Shaping a minibinder against PTS sugar transporter subunit IIA

A histidine on a strand, set among loops and helices, is the landmark of this site on PTS sugar transporter subunit IIA from the PVC group of bacteria. Facing it is a three-helix minibinder of 63 residues. All structures and binding effects here are computed estimates that only experiments could confirm.

Target sequence: MKIFSYLDERLIFLLDAPSKEEALDTLVSKTISILQLPEGERFHQAILDREKIVSTGIGMGVAIPHAKLNSYSNFFVTLGILNKGVDWNALDNAPVRFVFLIGGPADRQTEYLKILSTLTVALRDEELRKQLISSTSAQEVLKFFEEL

Starting binder: MNKEIQKQLEYYAKKYKETGDLAALFLFWLTLTDYVWDEVKDEEIKKEILKKVKEKFQYLLFN

Modelled complex:
């Protein structure tokens, strides 16, 4: 399945955040509110707990904060594009510009791994990353993923 | 180890070894750290393993 099918225009944000913690809090809070997520506080804490021990900053300016809860039925992806690089303690020590917040069920590991691989392969493309940084609206961002 | 996860880790390792594809390295890293996060129950052992795994992957990335 294409990553475009997991994206939602309401869950794409162009942010100016001074820190990892503020970026995460903003993206998680907006996701909980827009999707009306059950157990929102538990989801929020799970994101922070996973990120605290080992950063999900995987390289190339990308972080993939995530949490899986048994009460969730479907995967969802929130995209934050950060106006300035933010320190995320990433594997390659580069600042993060692209945050893919992922939530969903705890018992669908194959689908989770496919979302991760599709995102990582897509973001290997430097031209896509340039297009995302130059974007001025969620609608413009969504179009670039639709064309994948 | 879950067989699905083991299969994915083996795939990513092979792809990185054969092609040098950094995306495969990053996917291996994330998949492995998620596995440790989910399966290791002792918090101090979990932290120690994840620290060592990060150090090894940073070495591979920069050398």
């Amino acid at each position: 399945m294409k990553i475009f099918s997991y994206l939602d225009e309401r869950l794409i944000f162009l942010l100016d955040a001074p820190s990892k913690e503020e970026a995460l809090d903003t993206l998680v809070s907006k996701t909980i509110s827009i999707l009306q997520l059950p157990e929102g506080e538990r989801f929020h804490q799970a994101i922070l707990d996973r990120e605290k021990i080992v950063s999900t900053g995987i390289g190339m300016g990308v972080a993939i904060p995530h949490a899986k809860l048994n009460s969730y039925s479907n995967f969802f992806v929130t995209l934050g594009i950060l106006n300035k690089g933010v320190d995320w303690n990433a594997l390659d020590n580069a600042p993060v510009r692209f945050v893919f917040l992922i939530g969903g069920p705890a018992d669908r590991q194959t689908e989770y791994l496919k979302i991760l691989s599709t995102l990582t392969v897509a973001l290997r493309d430097e031209e896509l990353r340039k297009q995302l940084i130059s974007s001025t609206s969620a609608q413009e961002v969504l179009k670039f993923f639709e064309e994948l | 180890m879950n067989k699905e996860i083991q299969k994915q880790l083996e795939y990513y390792a092979k792809k990185y070894k054969e092609t040098g594809d950094l995306a495969a390295l990053f996917l291996f890293w994330l998949t492995l750290t998620d596995y440790v996060w989910d399966e290791v129950k002792d918090e101090e052992i979990k932290k120690e393993i994840l620290k060592k795994v990060k150090e090894k992957f940073q070495y591979l990335l920069f050398n």

That histidine is the target's H66. The binder's helix 2 lies across the site, with helices 1 and 3 adding contacts of their own. Each mutant is made from the best binder so far, called the baseline, and compared with it. Every mutation is in the binder.

Q: On helix 2, D34 forms a salt bridge with the target's R50 and hydrogen bonds with its H66 and Y112. Could D34E give the binder a tighter hold?

A: No, the predicted hold stays similar, and D34 remains. Glutamate keeps those bonds and reaches the target's L113, while other contacts come and go. The site seems to accept an acid of either length.

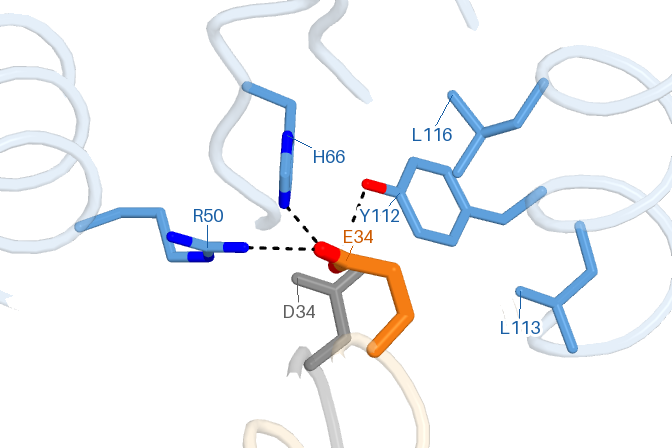
D34E beside the target's R50, H66, Y112 and L113, with the old side chain gray, the new one orange and target residues blue. These views use one predicted model apiece and draw its polar contacts as dashes; the discussion ignores those that don't recur across predictions.

Q: L50 on helix 3 rests against the target's I53 and V54. Does L50F improve binding?

A: No, it's computed to be roughly neutral, so the baseline stands. Phenylalanine meets the same hydrophobic residues, which leucine probably covers well enough already.

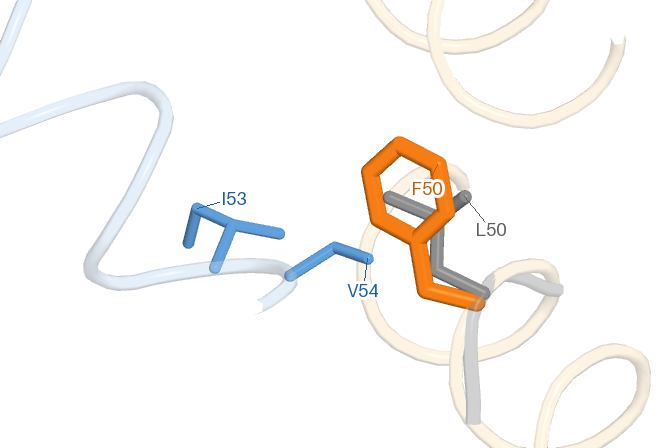
L50F with the target's I53 and V54.

Q: W37 on helix 2 lies against the target's D49, R50 and I53. With W37Y, is binding tightened or loosened?

A: Tightened, by the look of the prediction, and W37Y joins the baseline. Tyrosine has the same partners, so the contacts alone don't explain the gain. A smaller ring with a hydroxyl may suit this partly charged patch.

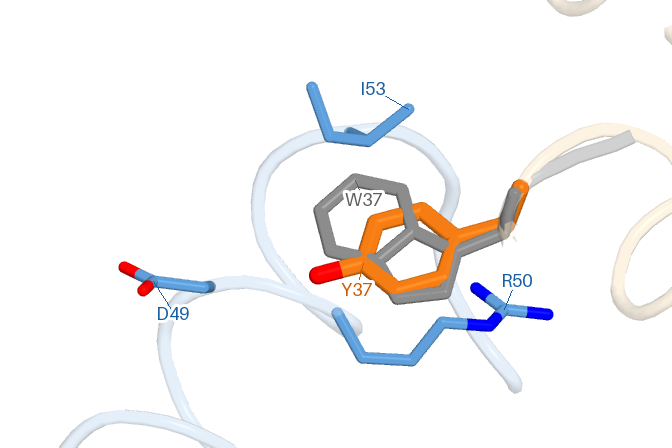
W37Y next to the target's D49, R50 and I53.

Q: D21, in the loop before helix 2, forms a salt bridge with the target's R124, and Q58 on helix 3 hydrogen-bonds to the backbone of the target's L91. Could D21Q with Q58T give a tighter hold?

A: No, the modelled hold is far looser, and both are dropped. Q21 offers R124 only a hydrogen bond, the shorter T58 makes no lasting contact, and the binder's F57 loses touch with L91. Lost charge and lost reach could both contribute.

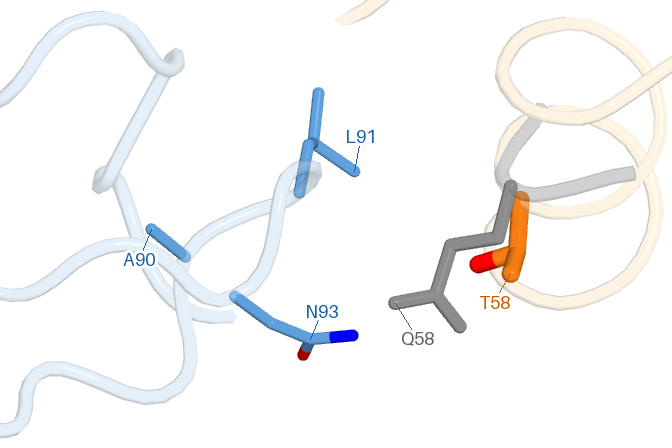
Q58T near the target's A90, L91 and N93.

Q: Y37 covers the target's D49, R50 and I53, while F62 on helix 3 touches its D92. Does Y37K with F62L improve binding?

A: No, it makes predicted binding worse, and neither is kept. L62 still touches D92, but K37 loses D49, and contacts shift along helix 2. Trading a ring for a positive charge beside R50 is a plausible cause, though F62L may share the blame.

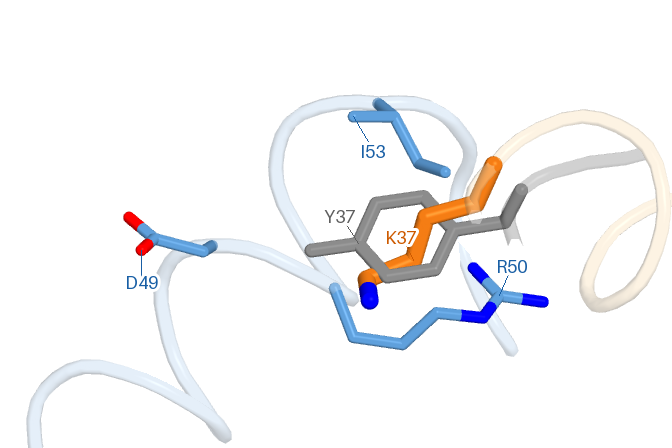
Y37K with the target's D49, R50 and I53.

Q: F57 on helix 3 leans on L91, in a target loop. With F57Y, is binding tightened or loosened?

A: Loosened, according to the prediction, so F57 stays. Tyrosine still meets L91, which gains contact with the binder's K54 and loses it with F26. The hydroxyl may disturb the hydrophobic cluster around this leucine.

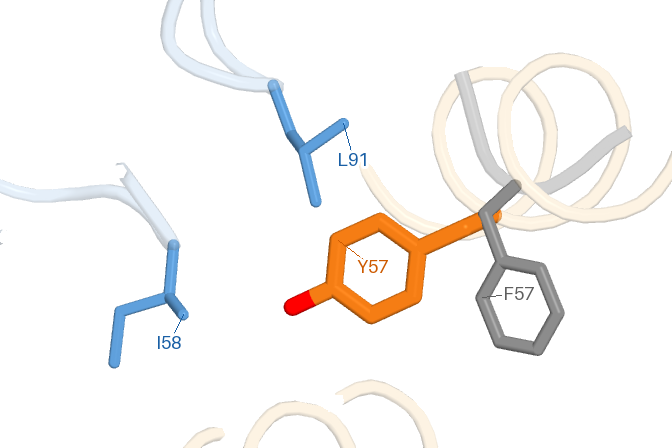
F57Y beside the target's I58 and L91.

Q: The binder's loop residue D21 pairs its charge with the target's R124. Could D21F give a tighter hold?

A: No, a looser hold is predicted, and D21 stays. The ring lies against R124 but cannot form a salt bridge. Both mutants that remove this acid fare worse, suggesting that the charge matters.

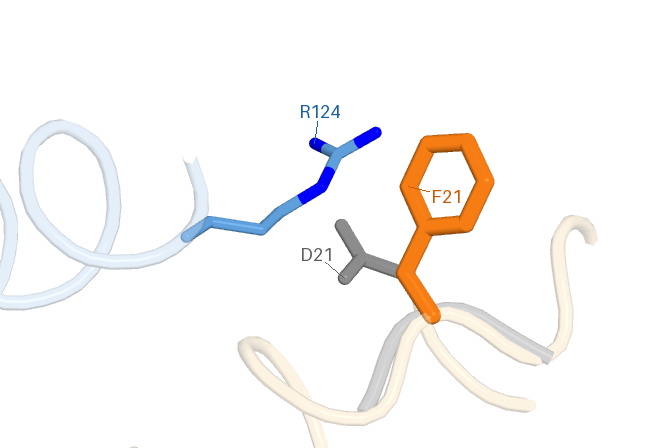
D21F and the target's R124.

Q: W29 on helix 2 touches the target's V54 and L91. Does W29Y improve binding?

A: Yes, computed binding improves, and W29Y enters the baseline. Tyrosine keeps L91 and gives up V54, so added contact is not the explanation. Perhaps the smaller ring fits more easily among the target's loops.

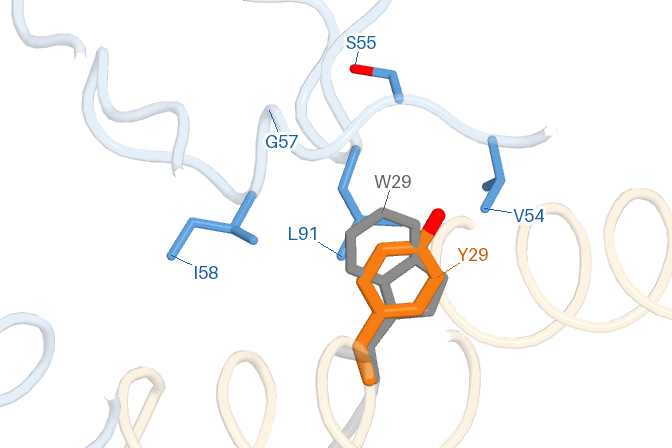
W29Y among the target's V54, S55, I58 and L91.

Q: Q58 on helix 3 touches the target's L91 and hydrogen-bonds to that residue's backbone and to N93. With Q58R, is binding tightened or loosened?

A: Seemingly neither in the model, so Q58 remains. Arginine reproduces these contacts where threonine made none, which suggests a place for a long hydrogen-bond donor.

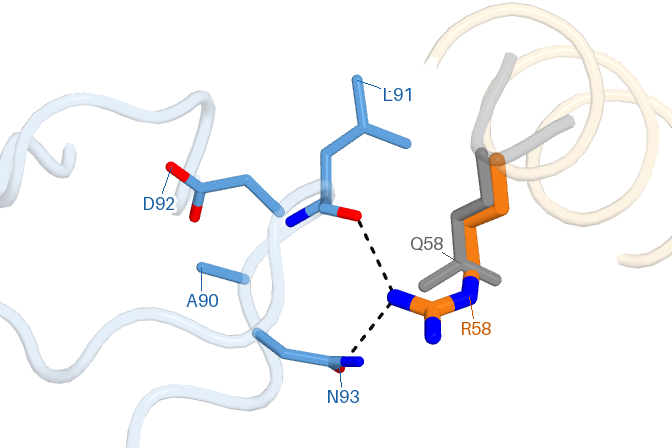
Q58R alongside the target's A90, L91, D92 and N93.

Q: Y29 touches the target's L91, and L50 sits against its I53 and V54. Could Y29F with L50I give a tighter hold?

A: No, the expected hold is looser, and both are discarded. F29 adds V54 and I50 keeps its partners, but the binder's K54 loses a hydrogen bond to the backbone of the target's N89, and its E4 slips off the target's L113. Either the missing hydroxyl or isoleucine's different branching could be responsible.

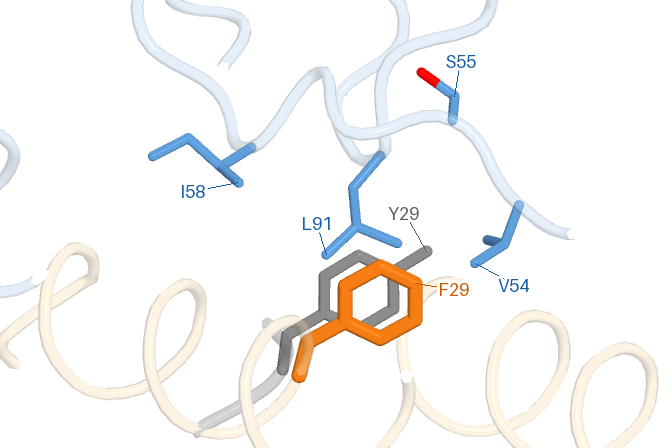
Y29F with the target's V54, S55, I58 and L91.

Q: On helix 2, A23 only grazes the target's T120 and R124, while F26 lies over its I58, G59, M60 and L91. Does A23V with F26Y improve binding?

A: Yes, predicted binding improves, and both go into the baseline. V23 nestles against the target's M60, T120, V121 and R124, and Y26 keeps all its partners but L91. The binder's Y29, L30 and K54 also gain contacts. Valine may be filling spare room, but neither mutation is tested alone, so the credit belongs to the pair.

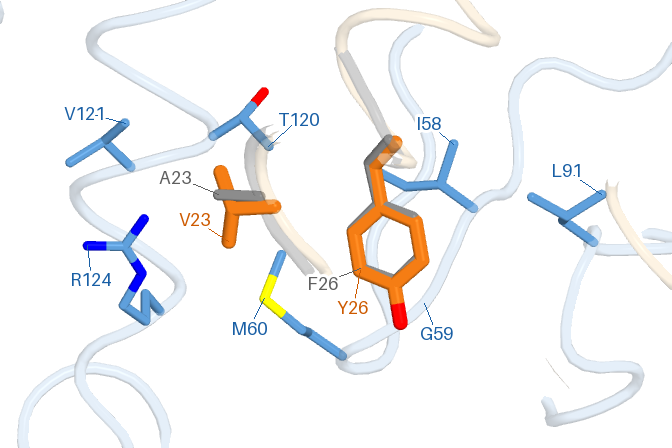
A23V and F26Y with the target's I58, G59, M60, L91, T120, V121 and R124.

Q: T31 on helix 2 just brushes the target's L113 and L116. With T31I, is binding tightened or loosened?

A: Neither, as far as the prediction shows, and T31 stays. Isoleucine makes firmer contact with L113, apparently too small a gain to matter.

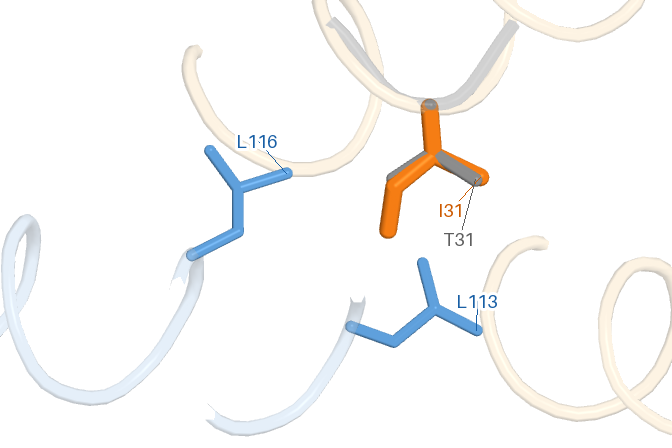
T31I near the target's L113 and L116.

Q: K47 on helix 3 rests on the target's I53. Could K47I give a tighter hold?

A: No, the computed hold stays similar, and the baseline is unchanged. Isoleucine has no persistent contact with the target, so the lysine's touch probably contributes little.

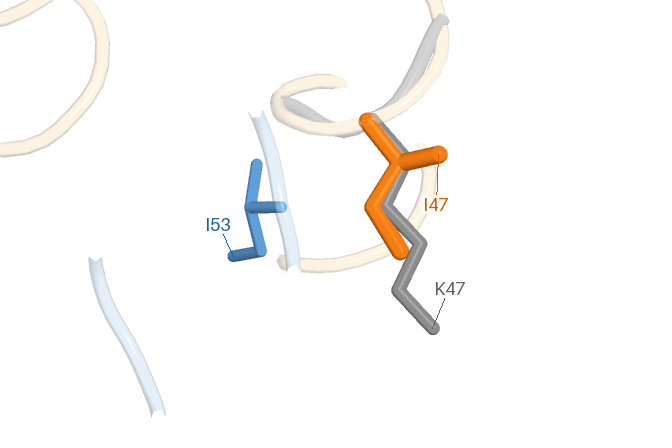
K47I and the target's I53.

Q: Y26 covers the target's I58, G59 and M60, and L50 meets its I53 and V54. Does Y26M with L50A improve binding?

A: No, it makes modelled binding worse, and neither is carried forward. Both positions keep their partners, and the binder's Y29 and L30 even gain some, so the contacts leave the loss unexplained. Methionine's flexibility or alanine's small size may give a less snug fit.

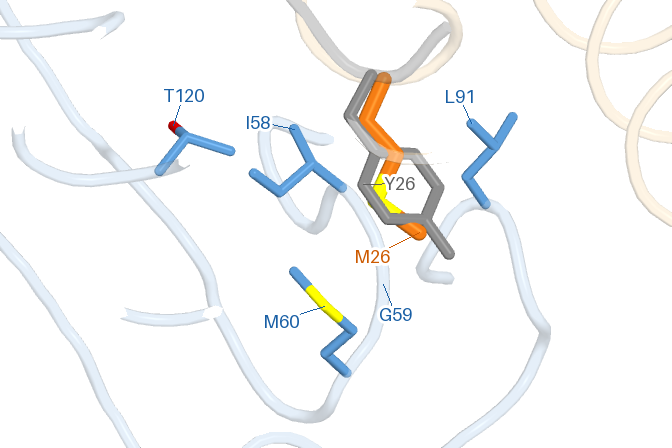
Y26M beside the target's I58, G59 and M60.

Q: I5 on helix 1 touches the target's Q109, while E43 on helix 3 skims its I53. With I5T and E43V, is binding tightened or loosened?

A: Seemingly neither in the prediction, so the baseline stands. T5 hydrogen-bonds to Q109, and V43 still hardly reaches I53. One modest interaction probably replaces another.

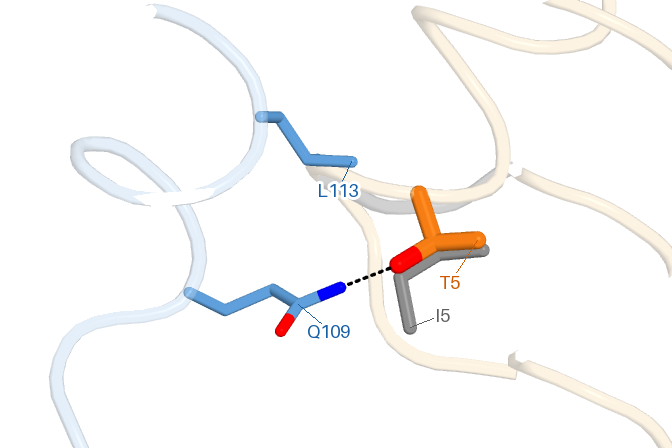
I5T with the target's Q109 and L113.

Q: K41, in the loop after helix 2, makes no lasting contact with the target. Could K41E give a tighter hold?

A: No, the expected hold stays similar, and K41 remains. Glutamate finds no partner either, which is likely why reversing the charge matters little.

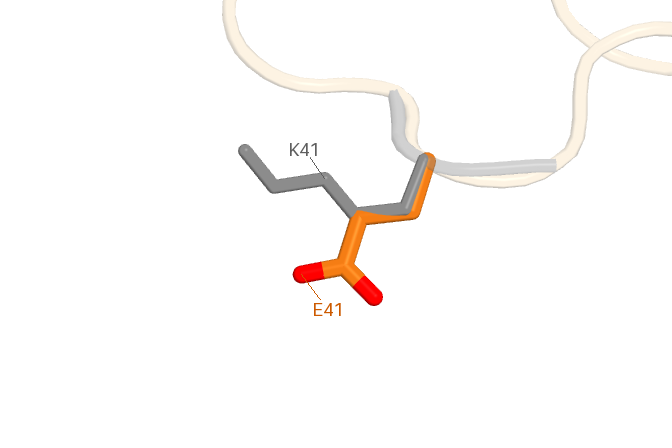
K41E, with no target residue close enough to draw.

Q: E4 on helix 1 lies against the target's T110 and L113. Does E4P improve binding?

A: No, it's predicted to be roughly neutral, and E4 stays. Proline only grazes those residues, suggesting the contacts are dispensable. It is also generally easier to accommodate near the start of a helix than in the middle.

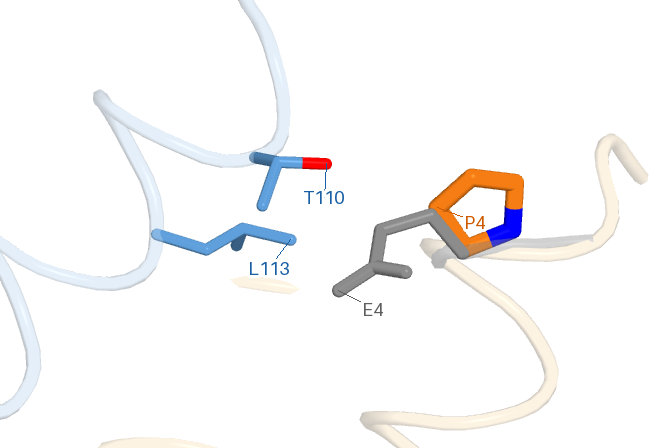
E4P near the target's T110 and L113.

Q: K56 on helix 3 has no regular partner on the target. With K56R, is binding tightened or loosened?

A: Neither, by the look of the model, so K56 is kept. Arginine preserves the charge and also stays out of the interface.

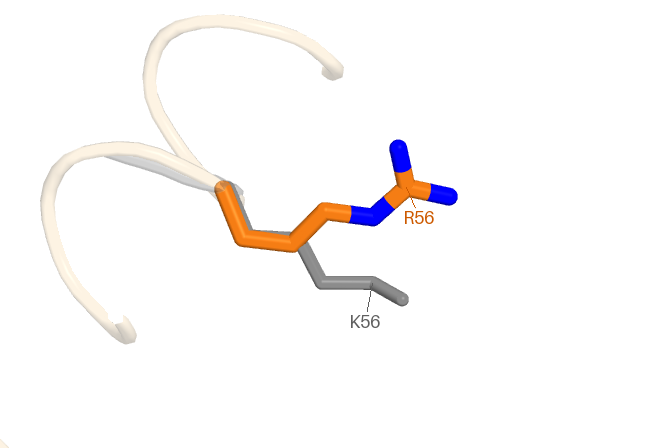
K56R, with no target residue near enough to show.

The best design carries A23V, F26Y, W29Y and W37Y, all on helix 2. It is predicted to bind far better than the starting binder, and its interface is modelled with confidence.

Final binder: MNKEIQKQLEYYAKKYKETGDLVALYLFYLTLTDYVYDEVKDEEIKKEILKKVKEKFQYLLFN

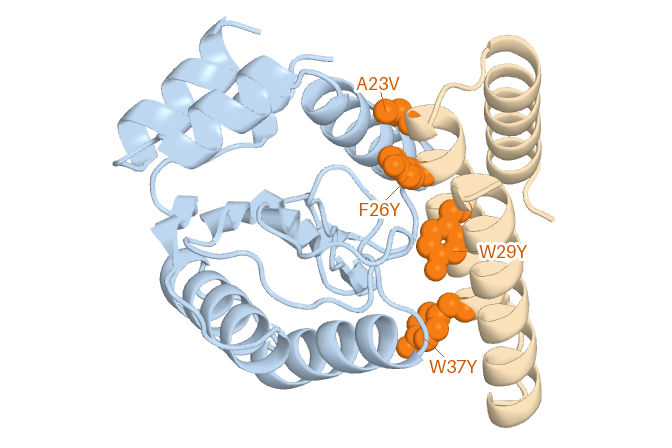
The final complex, with the target pale blue, the binder pale orange and the side chains from A23V, F26Y, W29Y and W37Y as orange spheres.

The predictions favor a binder whose helix 2 carries the interface with well-fitted side chains. Tyrosine is preferred to tryptophan at binder position 37, against the target's D49, R50 and I53, and at 29, beside its L91. Valine at 23 and tyrosine at 26 are favored as a pair around the target's M60. The binder's L27 and L30 supply further hydrophobic contact, though neither is varied.

Around that core, the predictions favor an acid at binder position 21 for the target's R124, and accept either acid at 34 for its R50, H66 and Y112. The target's L91 loop appears to suit phenylalanine at 57 and a long hydrogen-bond donor at 58, while leucine or phenylalanine serves at 50.

The changes to avoid are removing the charge at 21 and adding a hydroxyl at 57. Lysine at 37, threonine at 58, methionine at 26, phenylalanine at 29, leucine at 62 and alanine or isoleucine at 50 are also suspect, although each appears only in a double mutant. Mutations at the fringe of the interface or beyond it leave predicted binding about where it was.